# Designing a nanobody against CutA

A tryptophan sits on a beta strand of the divalent-cation tolerance protein CutA from Nitrososphaerota, offering a broad aromatic face to anything that docks there. Around it lie a tyrosine, several charged side chains and a loop running out of the end of a helix. This patch was the site for a nanobody design that was altered one mutant at a time. Every structure and every verdict on binding here was computed, not measured.

The CutA target: MSKAKAVIVVSTFSTEESAAEIGKKLVEKGLCACVNFTKIRSIYSWKGRVEDQPEYIAFFKVAKGSAKALKEELARVHPYDVPEIVEIKMSDVSKPYLSWLVDAESAHRVAKKRDHPSKR

The starting nanobody: QVQLQESGGGSVQPGGSLTLSCAASGYTDSLKIMGWFRQAPGKENEGVAAIYSKNGYTTYADSVKGRFTISRDNAKDTVYLRMNSLKPEDTAIYYCASTDRVFHFPGRYDYWGQGTQVTVSS

Backbone model:
Amino acid sequence: MSKAKAVIVVSTFSTEESAAEIGKKLVEKGLCACVNFTKIRSIYSWKGRVEDQPEYIAFFKVAKGSAKALKEELARVHPYDVPEIVEIKMSDVSKPYLSWLVDAESAHRVAKKRDHPSKR
Amino acid sequence: QVQLQESGGGSVQPGGSLTLSCAASGYTDSLKIMGWFRQAPGKENEGVAAIYSKNGYTTYADSVKGRFTISRDNAKDTVYLRMNSLKPEDTAIYYCASTDRVFHFPGRYDYWGQGTQVTVSS
Repeated sequence: MSKAKAVIVVSTFSTEESAAEIGKKLVEKGLCACVNFTKIRSIYSWKGRVEDQPEYIAFFKVAKGSAKALKEELARVHPYDVPEIVEIKMSDVSKPYLSWLVDAESAHRVAKKRDHPSKR
Repeated sequence: QVQLQESGGGSVQPGGSLTLSCAASGYTDSLKIMGWFRQAPGKENEGVAAIYSKNGYTTYADSVKGRFTISRDNAKDTVYLRMNSLKPEDTAIYYCASTDRVFHFPGRYDYWGQGTQVTVSS
């Protein structure tokens, strides 16, 4: 029996609305089990100037086998040209949470396929 | 080096409509995001709406949602703000702004137009 794994994909957004709207769509598509987001301060250099600005950080919880698809769709829909999209390994995940995570993704994928054109 | 020129401002009665235009010229990389800001007398600058060049994603201030629509004409490097159901509190100088930042659009924009006055009087 292969050992199921999960990861966190991290991204940032300029507004709470974009984090919420994009996060909701990605969960509805079954590309991740859930997303948490919160307001942060981002400090970075741009054209020789150090910026200190608010952003929203989002943590997408996703089964390892789905992480590539999530990252690809996130890159496609993300408002930024060069969005932060970083995969963080979960070195250990409690068994009940991992089971829920995998089941939640599968349930949304089944429900979501009825809304797309299909030849099946 | 980017130049932004607003047009379409004016006076209108409450409930009326106006469409603002912002024409961009010069450096094309500055079109990563185009936004509208406004400043009413005695108030701080407020973000109104923005449109992202990559995929056309739009954002709106809560105070204008459902009434204002931002759109882009890719062929002309022009962004529009269609303002419907105007209220006296929408009275402000409206500024077009843009940035060539490829990530982290925190509301600080590098290029600004001169502004166009919108007056909604009852």

Residues are numbered sequentially along each chain, without an antibody scheme. In the starting model, the nanobody's CDR3 loop lay across that tryptophan, Trp46, and reached CutA's Tyr44, Glu55, Asp81 and Val82. Its CDR2 loop met the target's stretch from Ala75 to Tyr80. Each mutant was made from the best design so far, the incumbent, and compared with it.

1. R101D+Y111F, both in CDR3, was predicted to bind worse than the starting design. Arg101 had rested on CutA's Trp46 and formed a salt bridge with its Glu51. Aspartate kept the tryptophan contact but lost the bridge, and new contacts between the nanobody's His104 and the target's Asp81 did not rescue the mutant. Position 111 had no steady contact in either form, so a negative charge near Glu51 was the likelier culprit, though the two substitutions were not separated.

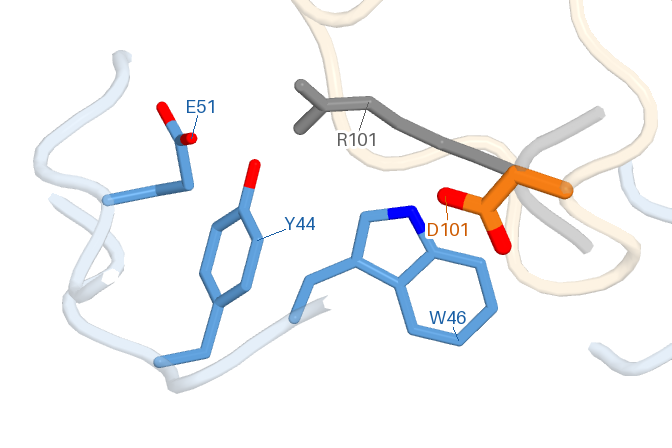
R101D beside CutA's Tyr44, Trp46 and Glu51, with the old side chain in gray, the new one in orange and the target's residues in blue. Here and below, any dashes link polar atoms that lie close in one sampled model; the text follows the consensus of the predictions, so the two can differ.

2. K54R+H104M was predicted to bind far worse. In CDR2, Lys54 had hydrogen-bonded to the backbone of CutA's Ala75, His78 and Tyr80, at a helix end where exposed carbonyls would suit a compact positive group. In CDR3, His104 had lain against the target's Tyr44 and hydrogen-bonded to its Glu55. The mutant could not be placed reliably on CutA, and either substitution could have been responsible.

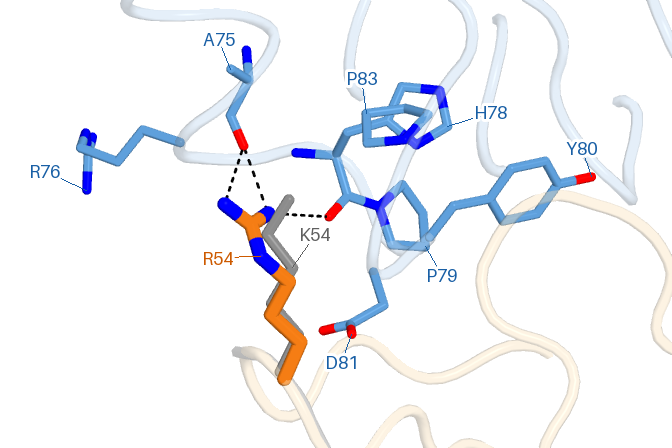
K54R with CutA's Ala75, His78, Pro79 and Tyr80.

3. With H104L alone, the nanobody was predicted to bind worse, and its position on the target became uncertain. Leucine can pack against an aromatic ring such as CutA's Tyr44, but its side chain cannot hydrogen-bond to the target's Glu55. This suggested that the spot favored histidine's combination of a small flat ring and polar nitrogens.

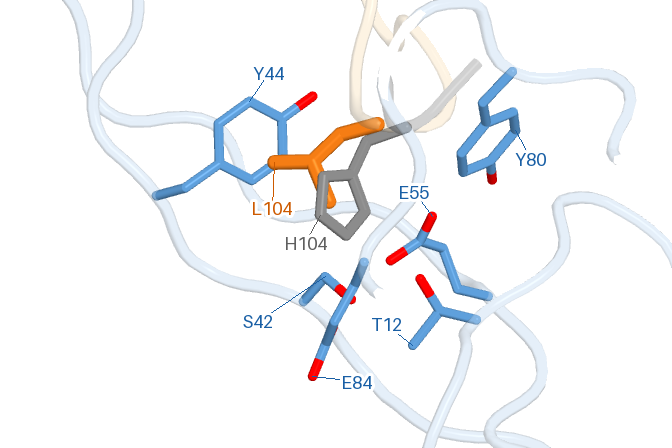
H104L among CutA's Ser42, Tyr44, Glu55 and Tyr80.

4. R101N was predicted to bind about as well as the starting design, which remained the incumbent. Asparagine stayed on CutA's Trp46 and traded the salt bridge with Glu51 for a hydrogen bond to the target's Tyr44, while some CDR1 and CDR2 contacts slipped away. The bridge therefore seemed dispensable, provided a neutral polar residue took the place of the arginine.

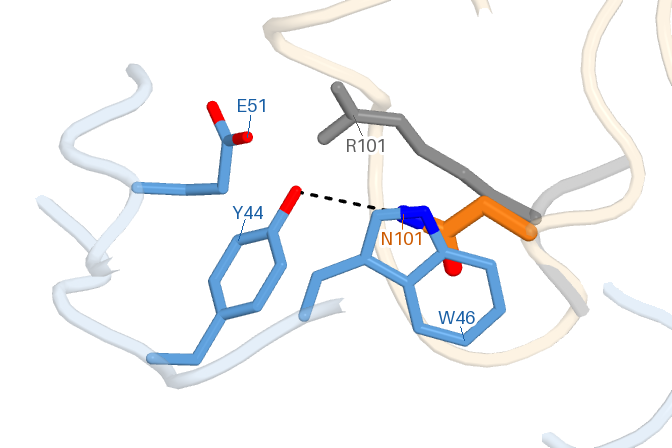
R101N next to CutA's Tyr44, Trp46 and Glu51.

5. V102R, in CDR3, was predicted to bind better and became the incumbent. Valine had packed against CutA's Trp46 and Val82, with its backbone hydrogen-bonded to that of the target's Asp81 and Val82. Arginine preserved the backbone pairing and the Val82 contact, and also lay along Asp81 and formed a salt bridge with it. That added charge pair apparently outweighed the loss of Trp46 packing by both this residue and its nanobody neighbor Phe103.

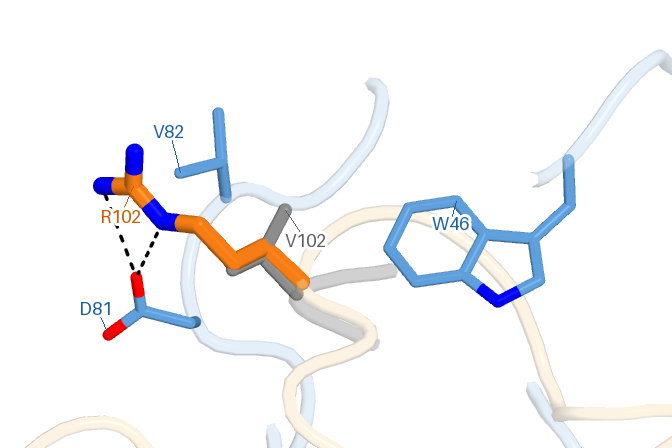
V102R with CutA's Trp46, Asp81 and Val82.

6. The mutant K32S+Y52I was predicted to bind much worse than the new incumbent. Lys32 in CDR1 had touched CutA's Asp81, while Tyr52 in CDR2 had hydrogen-bonded to the target's Ser14 and leaned on its Pro79 and Tyr80. Serine lacks lysine's reach and charge, and isoleucine has neither ring nor hydroxyl. No dependable model of the complex emerged to show which loss mattered more.

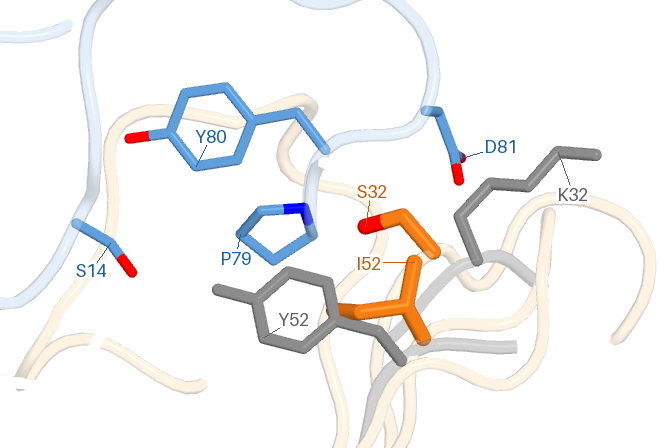
Y52I and K32S near CutA's Ser14, Pro79, Tyr80 and Asp81.

7. For Y52N+H104W, the prediction was far worse binding, with no clear docking arrangement. Asparagine removed the ring that had covered CutA's Pro79 and Tyr80, and tryptophan put a much larger ring where histidine had met the target's Tyr44 and Glu55. Lost packing at one position and crowding at the other were both plausible causes.

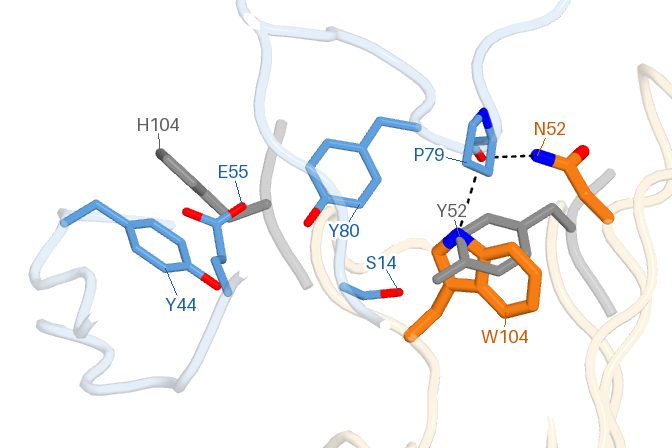
Y52N and H104W with CutA's Ser14, Tyr44, Glu55, Pro79 and Tyr80.

8. R102P+R108P, both in CDR3, was predicted to bind far worse. Arg102 had paired its backbone with CutA's Asp81 and Val82, and Arg108 had lain against the target's Arg49 despite their like charges. Proline has no backbone hydrogen to donate and restricts a loop's shape, so these substitutions may have broken the pairing or distorted CDR3, besides removing the charge that met Asp81. The modelled complex was too uncertain to confirm this.

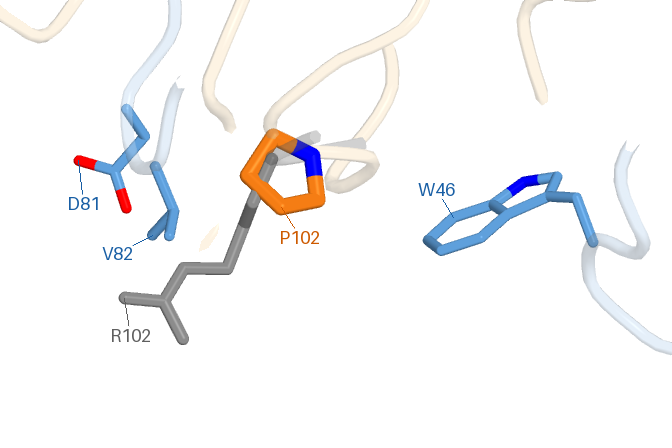
R102P, with the mutant laid onto the earlier design's pose, beside CutA's Trp46, Asp81 and Val82.

9. N55T+R101Q was predicted to bind better, and both substitutions were carried forward alongside V102R. In CDR2, Asn55 had hydrogen-bonded to the backbone of CutA's Val77 and His78, whereas threonine packed against Val77, a reasonable partner for its methyl group. Gln101 stayed on the target's Trp46 but gave up arginine's links to Tyr44 and Glu51. Nearby, the nanobody's Phe103 regained Trp46, and its Tyr57 switched a hydrogen bond from CutA's Glu21 to Thr15. Better packing may have repaid the lost polar contacts, but neither substitution could be credited alone.

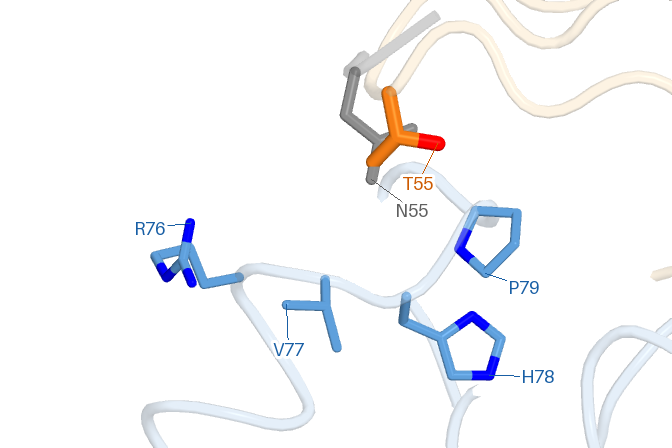
N55T alongside CutA's Arg76, Val77, His78 and Pro79.

10. K54R+R102K was predicted to bind far worse, although both positions kept their charge. The mutant found no convincing placement on CutA. Arginine's broad tip may not have fitted where Lys54 met the target's backbone, and lysine may have engaged CutA's Asp81 less well than Arg102 had. Both mutants containing K54R had now fared badly, which cast suspicion on that substitution without isolating it.

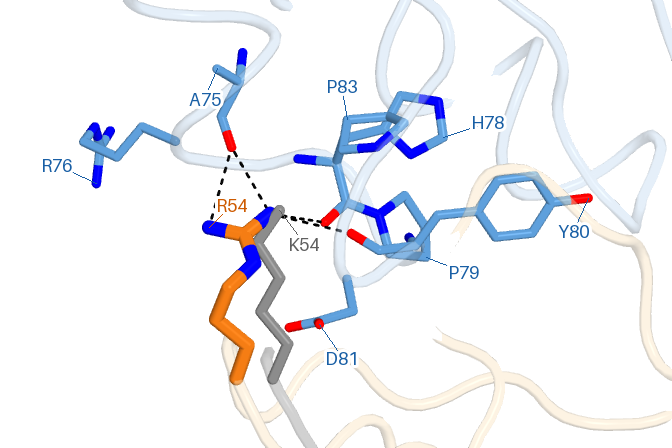
K54R near CutA's Ala75, His78, Tyr80 and Asp81.

11. Y57W+F103L gave a nanobody that was predicted to bind much worse and could not be docked with confidence. Tyr57 had hydrogen-bonded to CutA's Thr15 and the backbone of Ser18 while packing against Ser18 and Pro79. In CDR3, Phe103 had spanned the target's Trp46 and Val82. Tryptophan is bulkier than tyrosine and lacks its hydroxyl, and leucine offers less flat surface than phenylalanine, so either could have spoiled a close fit.

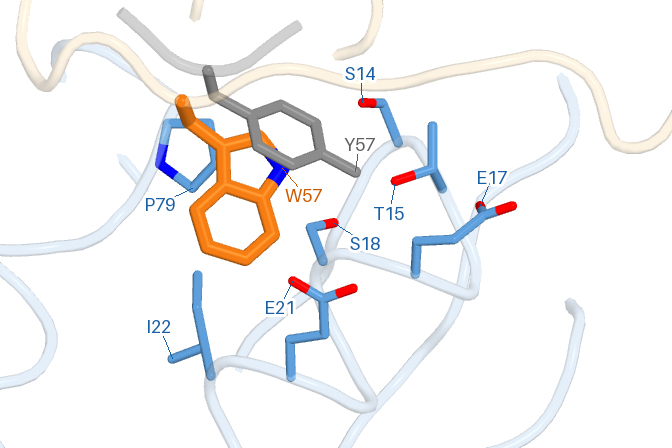
Y57W among CutA's Thr15, Ser18, Glu21 and Pro79.

12. F105N+D110E, both in CDR3, was predicted to bind better and took over as the incumbent. Asn105 retained phenylalanine's backbone hydrogen bonds to CutA's Tyr44, Glu55 and Tyr80 and its packing against Ser14 and Glu55. It let go of the target's Gln53 and gained a hydrogen bond to the backbone of the adjacent Pro54. The longer Glu110 still touched CutA's Lys47 but exchanged the salt bridge there for a hydrogen bond to Trp46. Either new hydrogen bond, or both, could have accounted for the gain.

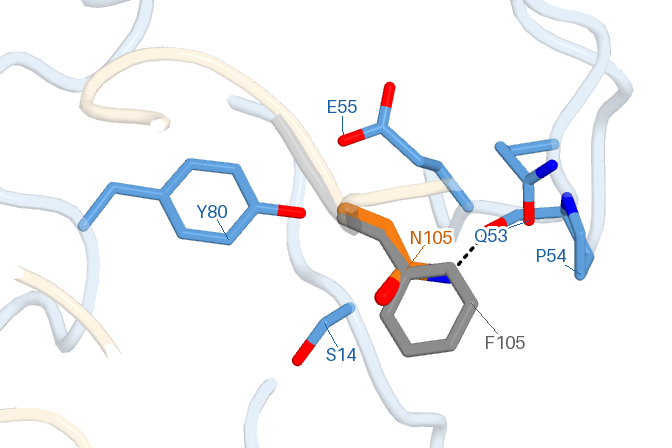
F105N with CutA's Ser14, Gln53, Pro54, Glu55 and Tyr80.

13. The single substitution T99G, near the start of CDR3, was predicted to bind far worse. Threonine had only grazed CutA's Trp46 and glycine made no lasting contact, so direct interactions explained little. Among other shifts, however, the nanobody's Gln101 left Trp46 and its Arg102 lost the backbone hydrogen bond to the target's Asp81. Thr99 may have been bracing the loop in a shape that flexible glycine could not hold.

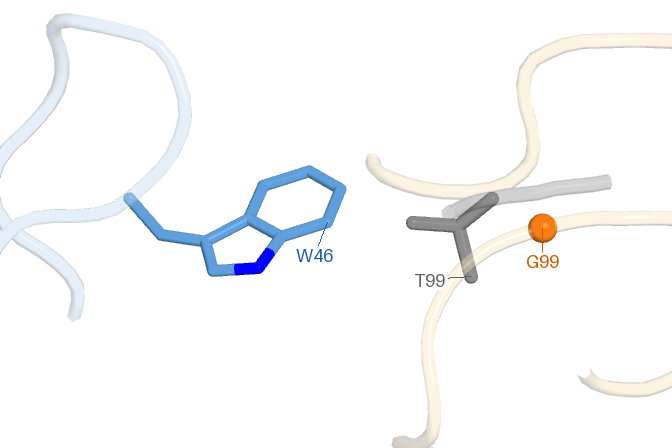
T99G beside CutA's Trp46.

14. With Y57N+H104S, predicted binding was far worse, and no trustworthy complex formed. Both new side chains were polar, but they were shorter than the rings they replaced. They probably could not reproduce the contacts of Tyr57 with CutA's Thr15, Ser18 and Pro79, or those of His104 with the target's Tyr44 and Glu55. Their separate shares of the loss remained unknown.

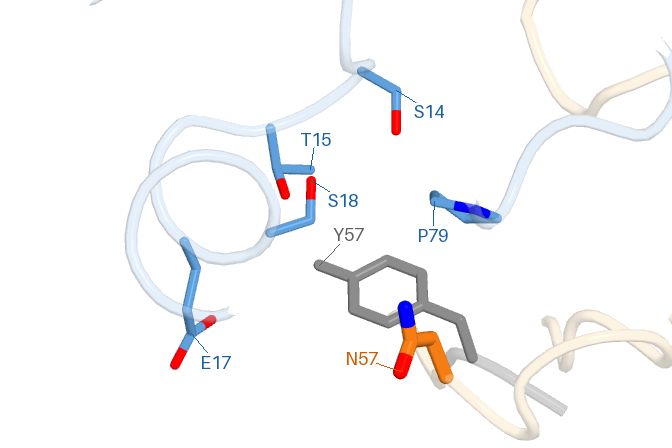
Y57N near CutA's Thr15, Glu17, Ser18 and Pro79.

15. T55E+N105Y was predicted to bind far worse, leaving the incumbent in place. The new glutamate still packed against CutA's Val77. Tyr105, however, only brushed the target's Tyr44, Glu55 and Tyr80, losing the backbone hydrogen bonds to them and asparagine's bond to CutA's Pro54. The nanobody's Tyr57 also lost its bond to the target's Thr15. Since phenylalanine had held those backbone bonds at 105, a ring alone was an unlikely cause; tyrosine's extra hydroxyl or the new charge in CDR2 may have displaced the loops.

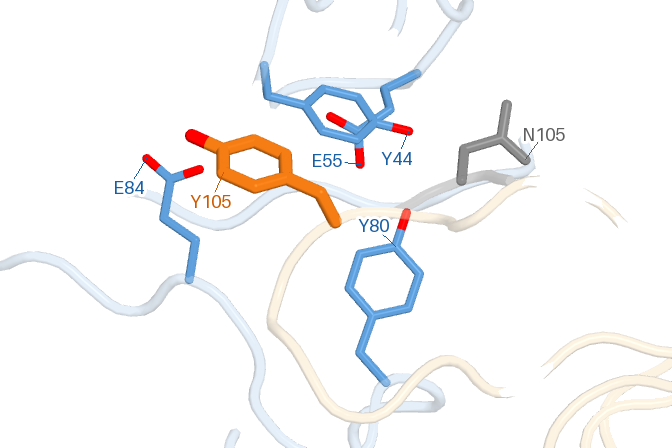
N105Y, with the old binder laid onto the new pose, among CutA's Tyr44, Glu55, Tyr80 and Glu84.

The best design overall was mutant 12, which carried N55T+R101Q+V102R+F105N+D110E. It was predicted to bind far better than the starting nanobody, and its interface was modelled with confidence.

The final nanobody: QVQLQESGGGSVQPGGSLTLSCAASGYTDSLKIMGWFRQAPGKENEGVAAIYSKTGYTTYADSVKGRFTISRDNAKDTVYLRMNSLKPEDTAIYYCASTDQRFHNPGRYEYWGQGTQVTVSS

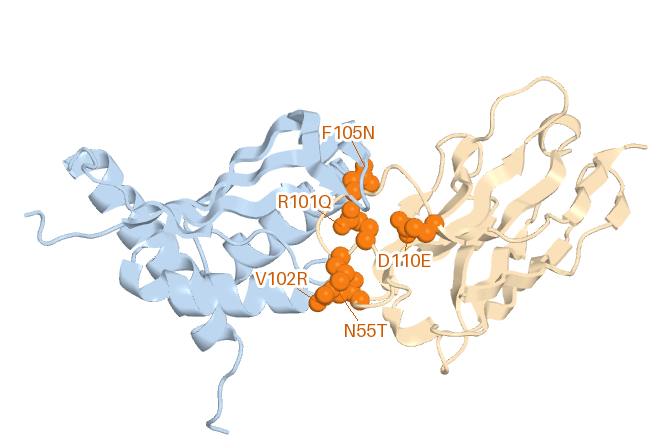
The whole final complex, with CutA in pale blue, the nanobody in pale orange and the side chains that differ from the start as orange spheres.

Against this target, the predictions favored a CDR3 that bonded to CutA through its backbone and matched the nearby side chains. That meant arginine at 102 for the target's Asp81, histidine at 104 for its Tyr44 and Glu55, and threonine at 99, probably for loop support. Single substitutions backed each of these choices. Around CutA's Trp46, the favored design had a neutral polar residue at 101, phenylalanine at 103 and glutamate at 110, while asparagine at 105 reached the target's backbone. In CDR2 it had lysine at 54 for the helix end, threonine at 55 for CutA's Val77, and tyrosines at 52 and 57 against its Pro79. These latter preferences came mostly from paired substitutions and were less certain.

The predictions disfavored mutants that put glycine or proline into CDR3, placed an acid at 55 or 101, or introduced tyrosine at 105. The same went for those that replaced the nanobody's Lys32 or its rings at 52, 57, 103 and 104. Even swapping lysine and arginine at 54 and 102 was costly, suggesting that a binder for this site needs side chains of the right shape as well as the right charge.